The starting design was an antibody Fv paired with a fibronectin type-III domain of the human protein Target of Nesh-SH3, and it had no confident pose on that domain. All structures and outcomes described here were computed, and no affinity was measured.

Target: KPLQLVVGTLTPSSVFLSWGFLINPHHDWTLPSHCPNDRFYTIRYREKDKEKKWIFQICPATETIVENLKPNTVYEFGVKDNVEGGIWSKIFNHKTVVG

Starting design: VH: EVQLVESGGGLVQPGGSLRLSCAASGFTLSNYMMHWVRQAPGKGLEWVASIYTFGGITSYADSVKGRFTISADTSKNTAYLQMNSLRAEDTAVYYCARANQIPIFYWGQGTLVTVSS VL: DIQMTQSPSSLSASVGDRVTITCRASQSISEYLAWYQQKPGKAPKLLIYSPNDDQSGVPSRFSGSRSGTDFTLTISSLQPEDFATYYCQQLNSRRSTFGQGTKVEIK

Structure prediction before any mutation:
Amino acid sequence: KPLQLVVGTLTPSSVFLSWGFLINPHHDWTLPSHCPNDRFYTIRYREKDKEKKWIFQICPATETIVENLKPNTVYEFGVKDNVEGGIWSKIFNHKTVVG
Amino acid sequence: EVQLVESGGGLVQPGGSLRLSCAASGFTLSNYMMHWVRQAPGKGLEWVASIYTFGGITSYADSVKGRFTISADTSKNTAYLQMNSLRAEDTAVYYCARANQIPIFYWGQGTLVTVSS
Amino acid sequence: DIQMTQSPSSLSASVGDRVTITCRASQSISEYLAWYQQKPGKAPKLLIYSPNDDQSGVPSRFSGSRSGTDFTLTISSLQPEDFATYYCQQLNSRRSTFGQGTKVEIK
Repeated sequence: KPLQLVVGTLTPSSVFLSWGFLINPHHDWTLPSHCPNDRFYTIRYREKDKEKKWIFQICPATETIVENLKPNTVYEFGVKDNVEGGIWSKIFNHKTVVG
Repeated sequence: EVQLVESGGGLVQPGGSLRLSCAASGFTLSNYMMHWVRQAPGKGLEWVASIYTFGGITSYADSVKGRFTISADTSKNTAYLQMNSLRAEDTAVYYCARANQIPIFYWGQGTLVTVSS
Repeated sequence: DIQMTQSPSSLSASVGDRVTITCRASQSISEYLAWYQQKPGKAPKLLIYSPNDDQSGVPSRFSGSRSGTDFTLTISSLQPEDFATYYCQQLNSRRSTFGQGTKVEIK
């Protein structure tokens, strides 16, 4: 089951990312809090429509900041759990603000 | 550009203490996993400790657990390694290192710690 | 902890030789592994890593491969500047352990 990713603006050159599983409000199951552990998540991002290679960032938490982005530029973002066979989230587009 | 500058190494007697500093510039510590990695003379690389300040998560090698403490002061953009109860086998060059994506892209120049009577 | 067993510990080779170095992880680390090159008196230098799509300025003679928990660094035609010690590092847990190193020497 892919993670769900939220991307928000911080500065013209940085964004905030947060991810996890949504809890269905109609079925409030407990906690997908499966084994918390030493496992990491991997963020991938790149400038959209340039066929550039992905840049990857490891994160041992469910949120992070991505820095050193160009202002006023659309980037693609994705995240996955680092378990073997982990599935990438949907690609999320986000445009950095103008500087 | 990213720079990491270690300091605080030196000669110390067994059982003594030292505090290593890693002054960072060109990035904010709060978004990265920082490592201390050591290398004894003529030996290989040994991971010592890591900190991810964006959650306060720390980890230690078994050989140093209980004796060494990694920390960061984000207001000074500096990571630290407090080393207590030092032993001869702790003699090594200690590198400060940053992983920002997946691997370690940036290494400091290293600071030598010699533990000898 | 995830143990990284690197082999061989040293090898002698001539310029132009094909060289392979292997790291075996004691448990799955997925694809997350890096290779470093270190010359005497210098800090290590990142050489290649997975799952990177973006190659740094690394010469094309260096390549990495994976089979399960076995990871291999290949130098297709050894050059004089490649005589160094090489280390692998697993990147799939916060206890980020290294292999013990492989010294590549002039034959």

HC and LC mark the antibody's heavy and light variable domains, numbered sequentially along each chain. Each candidate was compared with its parent, the best design up to that point.

The first candidate combined HC G55K in CDR-H2 with HC F105Q in CDR-H3. Without a settled pose, neither old residue had assignable contacts. Predicted binding was stronger, and the candidate became the parent. HC K55 packed against target E63 and formed a salt bridge with it, while HC Q105 made no steady contact. The charge pair may have helped anchor the antibody, although the two mutations were not separated.

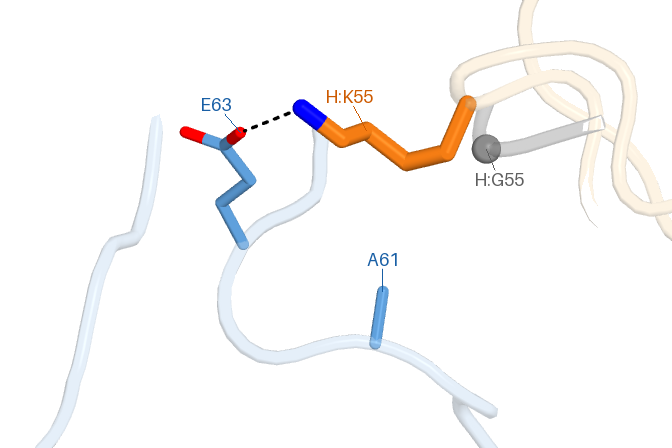
HC G55K beside target A61 and E63, with the old side chain in gray, the new one in orange and target residues in blue. Each close-up shows one of several predicted models, with close polar atoms joined by dashes; the text follows the consensus of the predictions, so the two can differ.

HC Y52R replaced a CDR-H2 tyrosine that lay against target C59, P60 and A61 and hydrogen-bonded to T64. The mutation was predicted to be strongly deleterious, and the parent stayed. No confident pose remained, perhaps because this largely nonpolar patch accommodated a positive charge poorly.

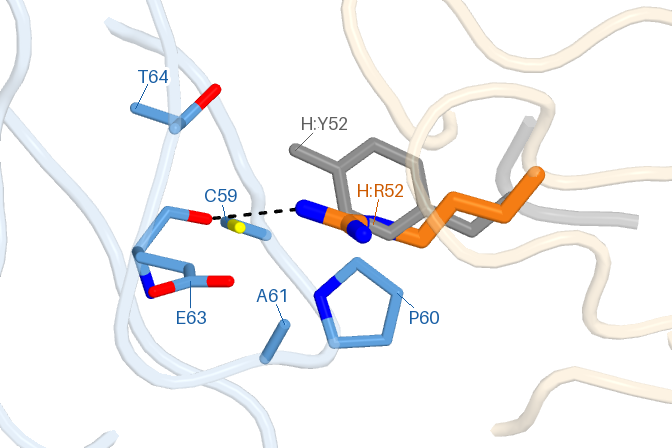
HC Y52R with target C59, P60, A61, E63 and T64.

HC Y52L changed the same tyrosine, together with LC N92L in CDR-L3, where the asparagine hydrogen-bonded to the backbone of target N82. Predicted binding was much weaker, and both were discarded. The pose again became uncertain. Leucine could supply neither hydrogen bond, but the loss could not be assigned to one site.

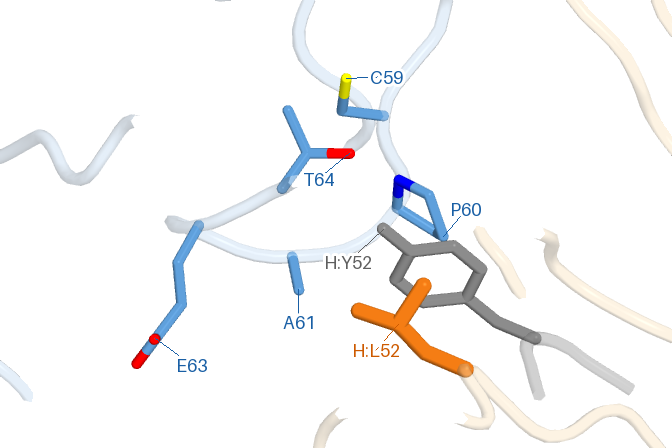
HC Y52L with target C59, P60, A61, E63 and T64.

The next candidate paired LC E31S with LC S93I. The CDR-L1 glutamate formed a salt bridge with target K80, while the CDR-L3 serine grazed target D38 and F40. The pair was predicted to weaken binding and was dropped. LC S31 had no steady contact, and LC I93 only brushed the target's D38–F40 loop. LC D53 also lost its contacts with target K53 and W54, so the cost may have arisen partly away from the mutated sites.

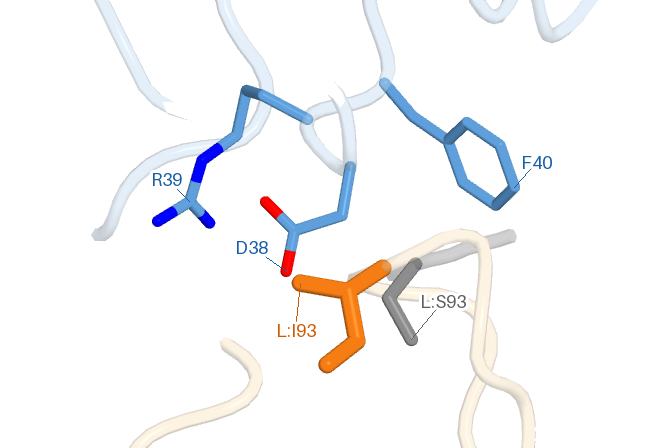
LC S93I near target D38, R39 and F40.

LC P51I altered a CDR-L2 proline resting on target F56, and the accompanying LC N92F removed the asparagine bonded to the target N82 backbone. Predicted binding was much stronger, and this became the parent. LC I51 still packed on F56, and LC F92 met target V83. Across the interface, HC N31 and HC Y32 engaged target E67, and HC M33 reached target F40. Added nonpolar packing and a slight reseating could both have contributed, and neither mutation could be credited alone.

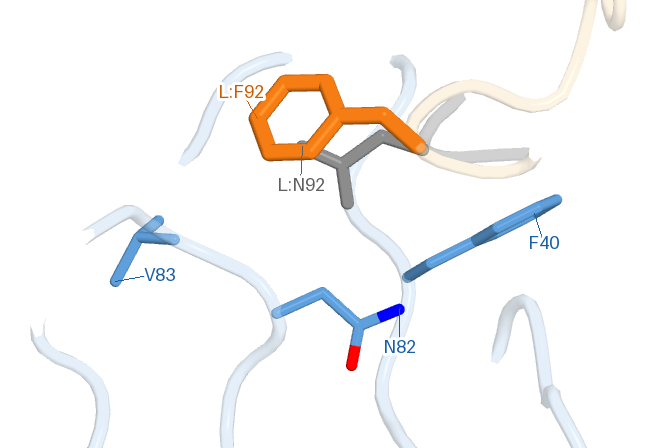
LC N92F among target F40, N82 and V83.

LC S28G and LC F92I then replaced a CDR-L1 serine hydrogen-bonded to target E84 and the phenylalanine on target V83. Together they were predicted to weaken binding greatly, so the parent was kept. LC I92 packed on target N82 and V83, but LC G28 scarcely reached E84, and HC N31 and HC Y32 let go of target E67. Losing polar contacts on both chains plausibly outweighed the retained packing.

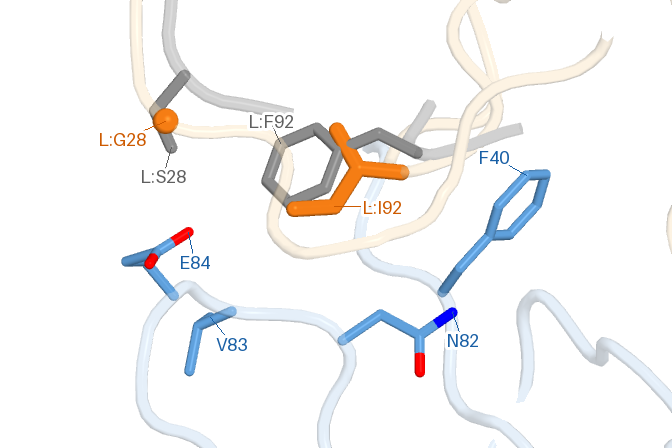
LC F92I and LC S28G with target F40, N82, V83 and E84.

In CDR-H1, HC N31H exchanged an asparagine that packed on target I65 and hydrogen-bonded to E67. This mutation was predicted to be beneficial and was carried forward. Histidine kept both interactions, and HC Y52 regained contact with target C59. The imidazole ring may have covered the isoleucine better while still offering a donor to the glutamate.

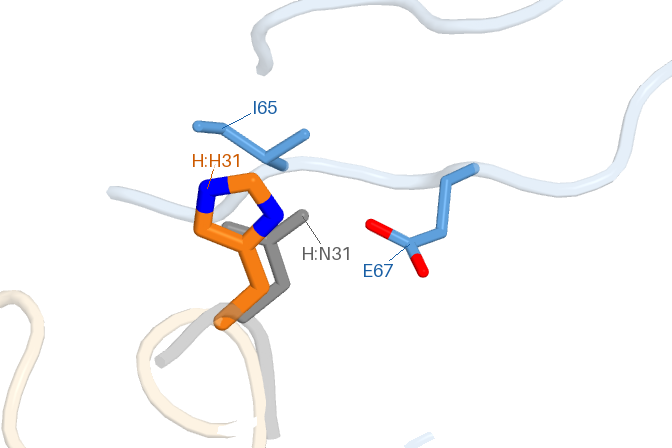
HC N31H against target I65 and E67.

HC N100D placed a charge in CDR-H3, where the asparagine bound the backbone of target I58 through both its main chain and its side chain. The change was predicted to be neutral and was not adopted. HC D100 kept only the main-chain hydrogen bond, suggesting that the side-chain bond added little.

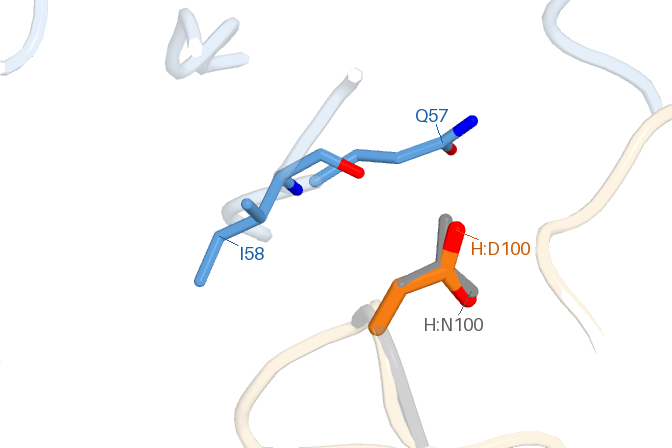
HC N100D beside target Q57 and I58.

Another candidate joined HC N100D to HC H31N, altering the asparagine at target I58 and the histidine at target I65 and E67. Predicted binding was far weaker, and the parent stood. HC N31 retained both partners, but HC D100 lost its main-chain bond, and HC Q101 lost hydrogen bonds to target Y45 and Q57. Since HC N100D alone had been neutral, the comparison pointed to the histidine's value, possibly amplified by a loosened CDR-H3.

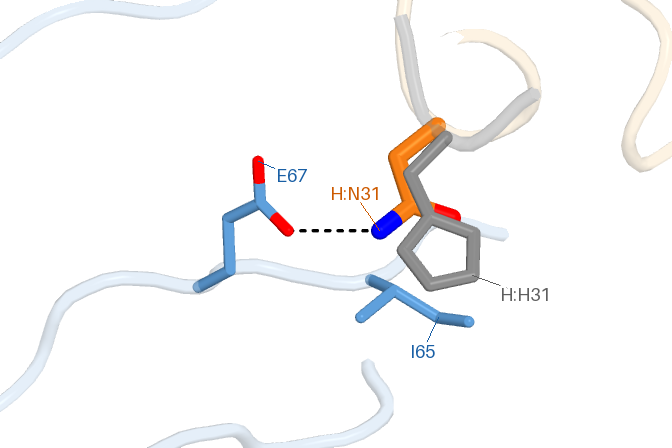
HC H31N against target I65 and E67.

LC N52D changed a CDR-L2 asparagine lying on target F56. Predicted binding was essentially unchanged, and the asparagine stayed. The aspartate packed on the same ring, so similar shape apparently mattered more here than charge.

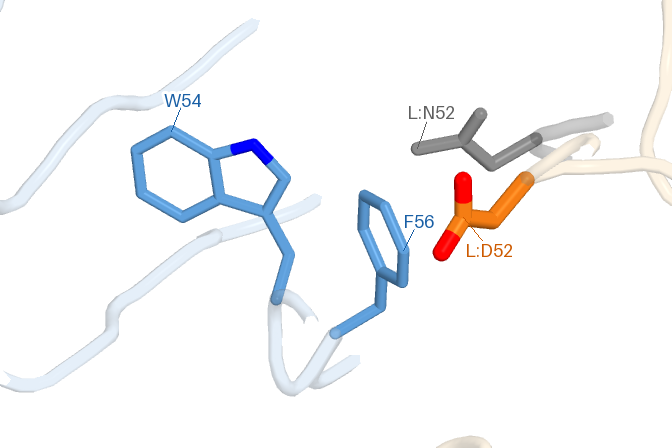
LC N52D near target W54 and F56.

LC E31Y substituted an aromatic ring for the glutamate paired with target K80. It was predicted to be neutral and was not retained. The tyrosine found no steady partner, while LC Y49, LC F92 and LC R94 gained packing on target F56, V83 and P60, respectively. The salt bridge therefore seemed dispensable, or was offset by those gains.

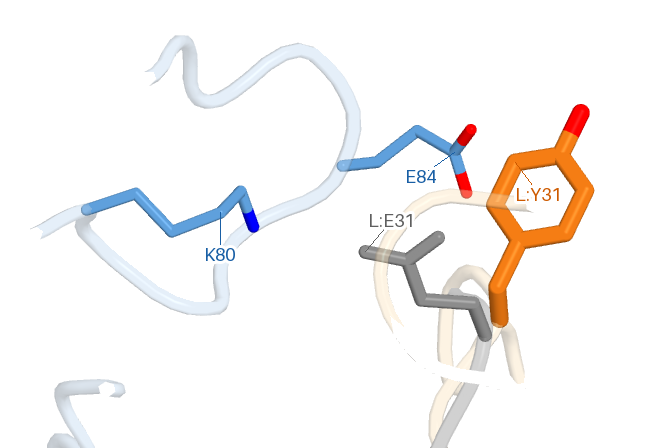
LC E31Y near target K80 and E84.

Two conservative mutations, HC K55R and HC I102V, came together. The lysine touched target A61 and paired with E63, and the CDR-H3 isoleucine shared a backbone hydrogen bond with target F56. Predicted binding was weaker, leaving the parent in place. Both the salt bridge and the backbone bond survived, and each new residue added packing, so the contacts did not explain the decline.

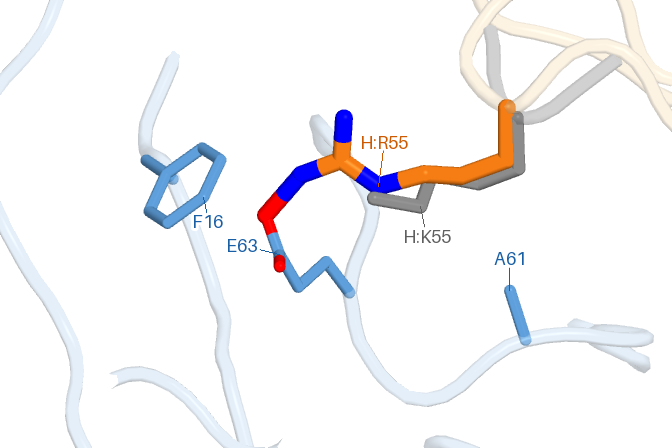
HC K55R with target F16, A61 and E63.

HC Y52M was combined with LC R94Q. The tyrosine covered target C59 through A61 and hydrogen-bonded to T64 and the E63 backbone. The CDR-L3 arginine packed on target N37 and F40 and bonded to the N37 backbone. The combination was predicted to be neutral, and the parent was retained. HC M52 packed on target C59, P60 and T64, and LC Q94 on F40 and P60, both without hydrogen bonds. Flexible, uncharged methionine may have fitted this patch in a way that arginine and branched leucine could not, though the accompanying mutations and parents differed.

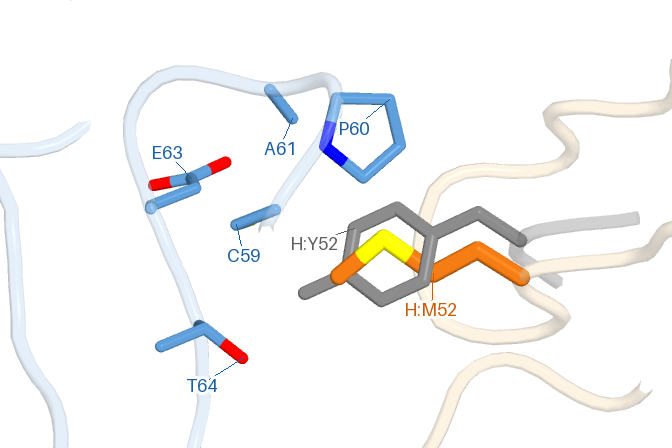
HC Y52M with target C59, P60, A61, E63 and T64.

HC F27Y added a hydroxyl to a CDR-H1 phenylalanine that only grazed target E67. It was predicted to be strongly deleterious and was rejected. The tyrosine made no steady target contact, and the contacts offered little explanation. This position often supports the fold of CDR-H1, which the hydroxyl might have disturbed.

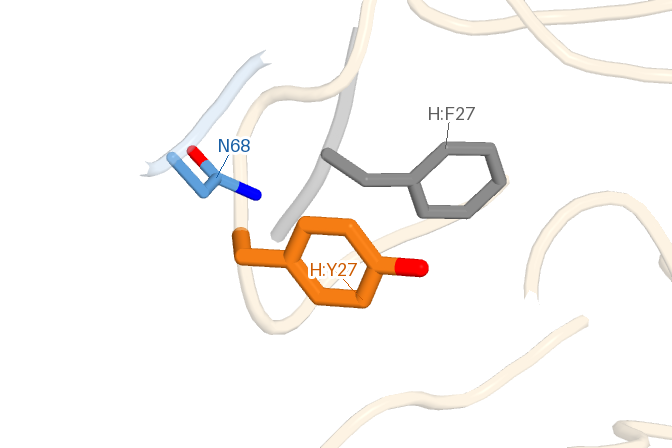
HC F27Y near target N68, with the old binder laid onto the new pose.

LC S30N and LC L91W changed a CDR-L1 serine, which touched target E84 and bonded to it through the serine's backbone, and a CDR-L3 leucine packed on target I58. Predicted binding was much weaker, and neither was kept. The model no longer settled on a pose. Crowding by tryptophan was one possible cause, but a disturbance near E84 was another.

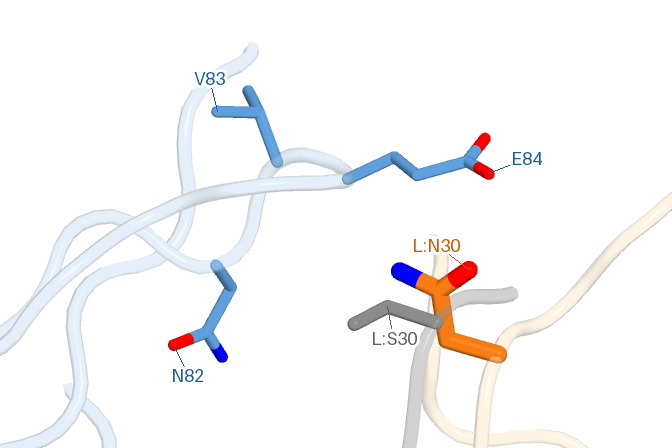
LC S30N near target N82, V83 and E84.

HC Y32N removed a CDR-H1 ring lying on target E67, while LC S56R replaced a CDR-L2 serine touching target K53. This pair was predicted to weaken binding sharply and was set aside. HC N32 made no steady contact, and LC R56 hardly met K53. The shorter asparagine probably left a gap, and the arginine may have been repelled by the lysine.

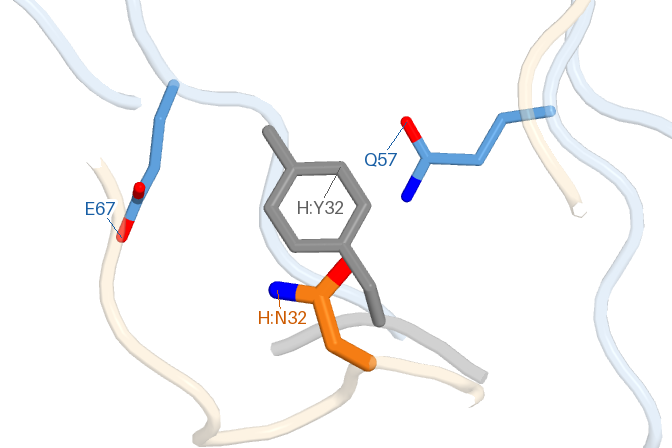
HC Y32N near target Q57 and E67.

HC I104K put a charged side chain in place of a CDR-H3 isoleucine packed on target I55. Predicted binding was stronger, and the candidate became the parent. The lysine itself only brushed I55, but HC Q101 now packed there, HC N100 packed on target I58, and LC R94 reached target P60. The benefit was probably indirect, arising as the neighboring residues settled against the target.

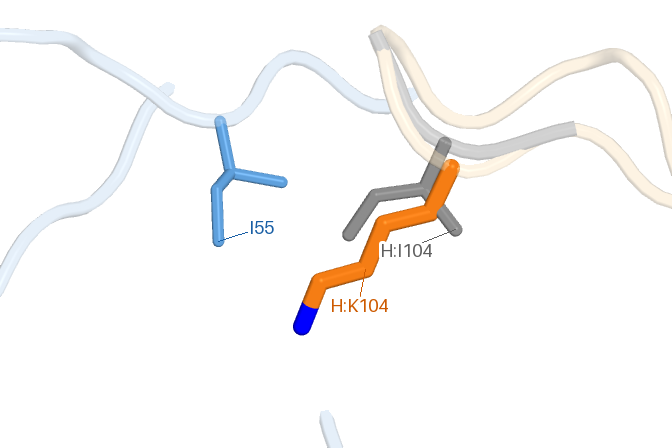
HC I104K beside target I55.

That candidate was the best overall, carrying HC N31H, G55K, F105Q and I104K with LC P51I and N92F. It had a confident modelled interface and much stronger predicted binding than the starting design.

Final design: VH: EVQLVESGGGLVQPGGSLRLSCAASGFTLSHYMMHWVRQAPGKGLEWVASIYTFKGITSYADSVKGRFTISADTSKNTAYLQMNSLRAEDTAVYYCARANQIPKQYWGQGTLVTVSS VL: DIQMTQSPSSLSASVGDRVTITCRASQSISEYLAWYQQKPGKAPKLLIYSINDDQSGVPSRFSGSRSGTDFTLTISSLQPEDFATYYCQQLFSRRSTFGQGTKVEIK

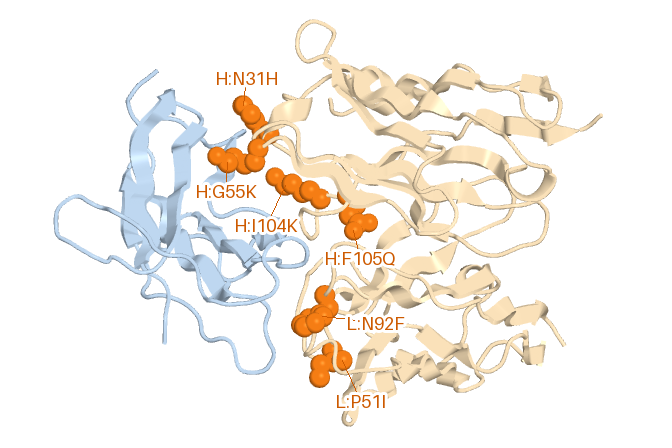
The final complex, with the target in pale blue, the binder in pale orange and side chains that differ from the start as orange spheres.

The predictions favored a binder that paired with the target's I55–C59 strand. HC N100 and HC I102 supplied backbone hydrogen bonds to target I58 and F56, HC Q101 bonded to target Y45 and Q57, and LC Y49 and LC L91 added packing. Beside this strand, the target's C59–A61 patch suited an uncharged side chain at HC 52, either tyrosine or possibly methionine, while HC F54 covered target F16 and I65.

The target's acidic residues were met by donors and positive charges: lysine at HC 55 for E63, histidine at HC 31 with HC Y32 alongside for E67, and LC S28 and LC R66 for E84. Lysine was also preferred to isoleucine at HC 104. LC I51 and LC F92 were favored as a pair, although neither kept a steady contact in the final model, and the salt bridge to target K80 appeared optional.

The clearest mutations to avoid were HC Y52R and HC F27Y, along with a return to asparagine at HC 31. With less certainty, because they came in pairs, the predictions also disfavored leucine at HC 52, shortening HC Y32, stripping the hydroxyl from LC S28, enlarging LC L91 and placing arginine opposite target K53.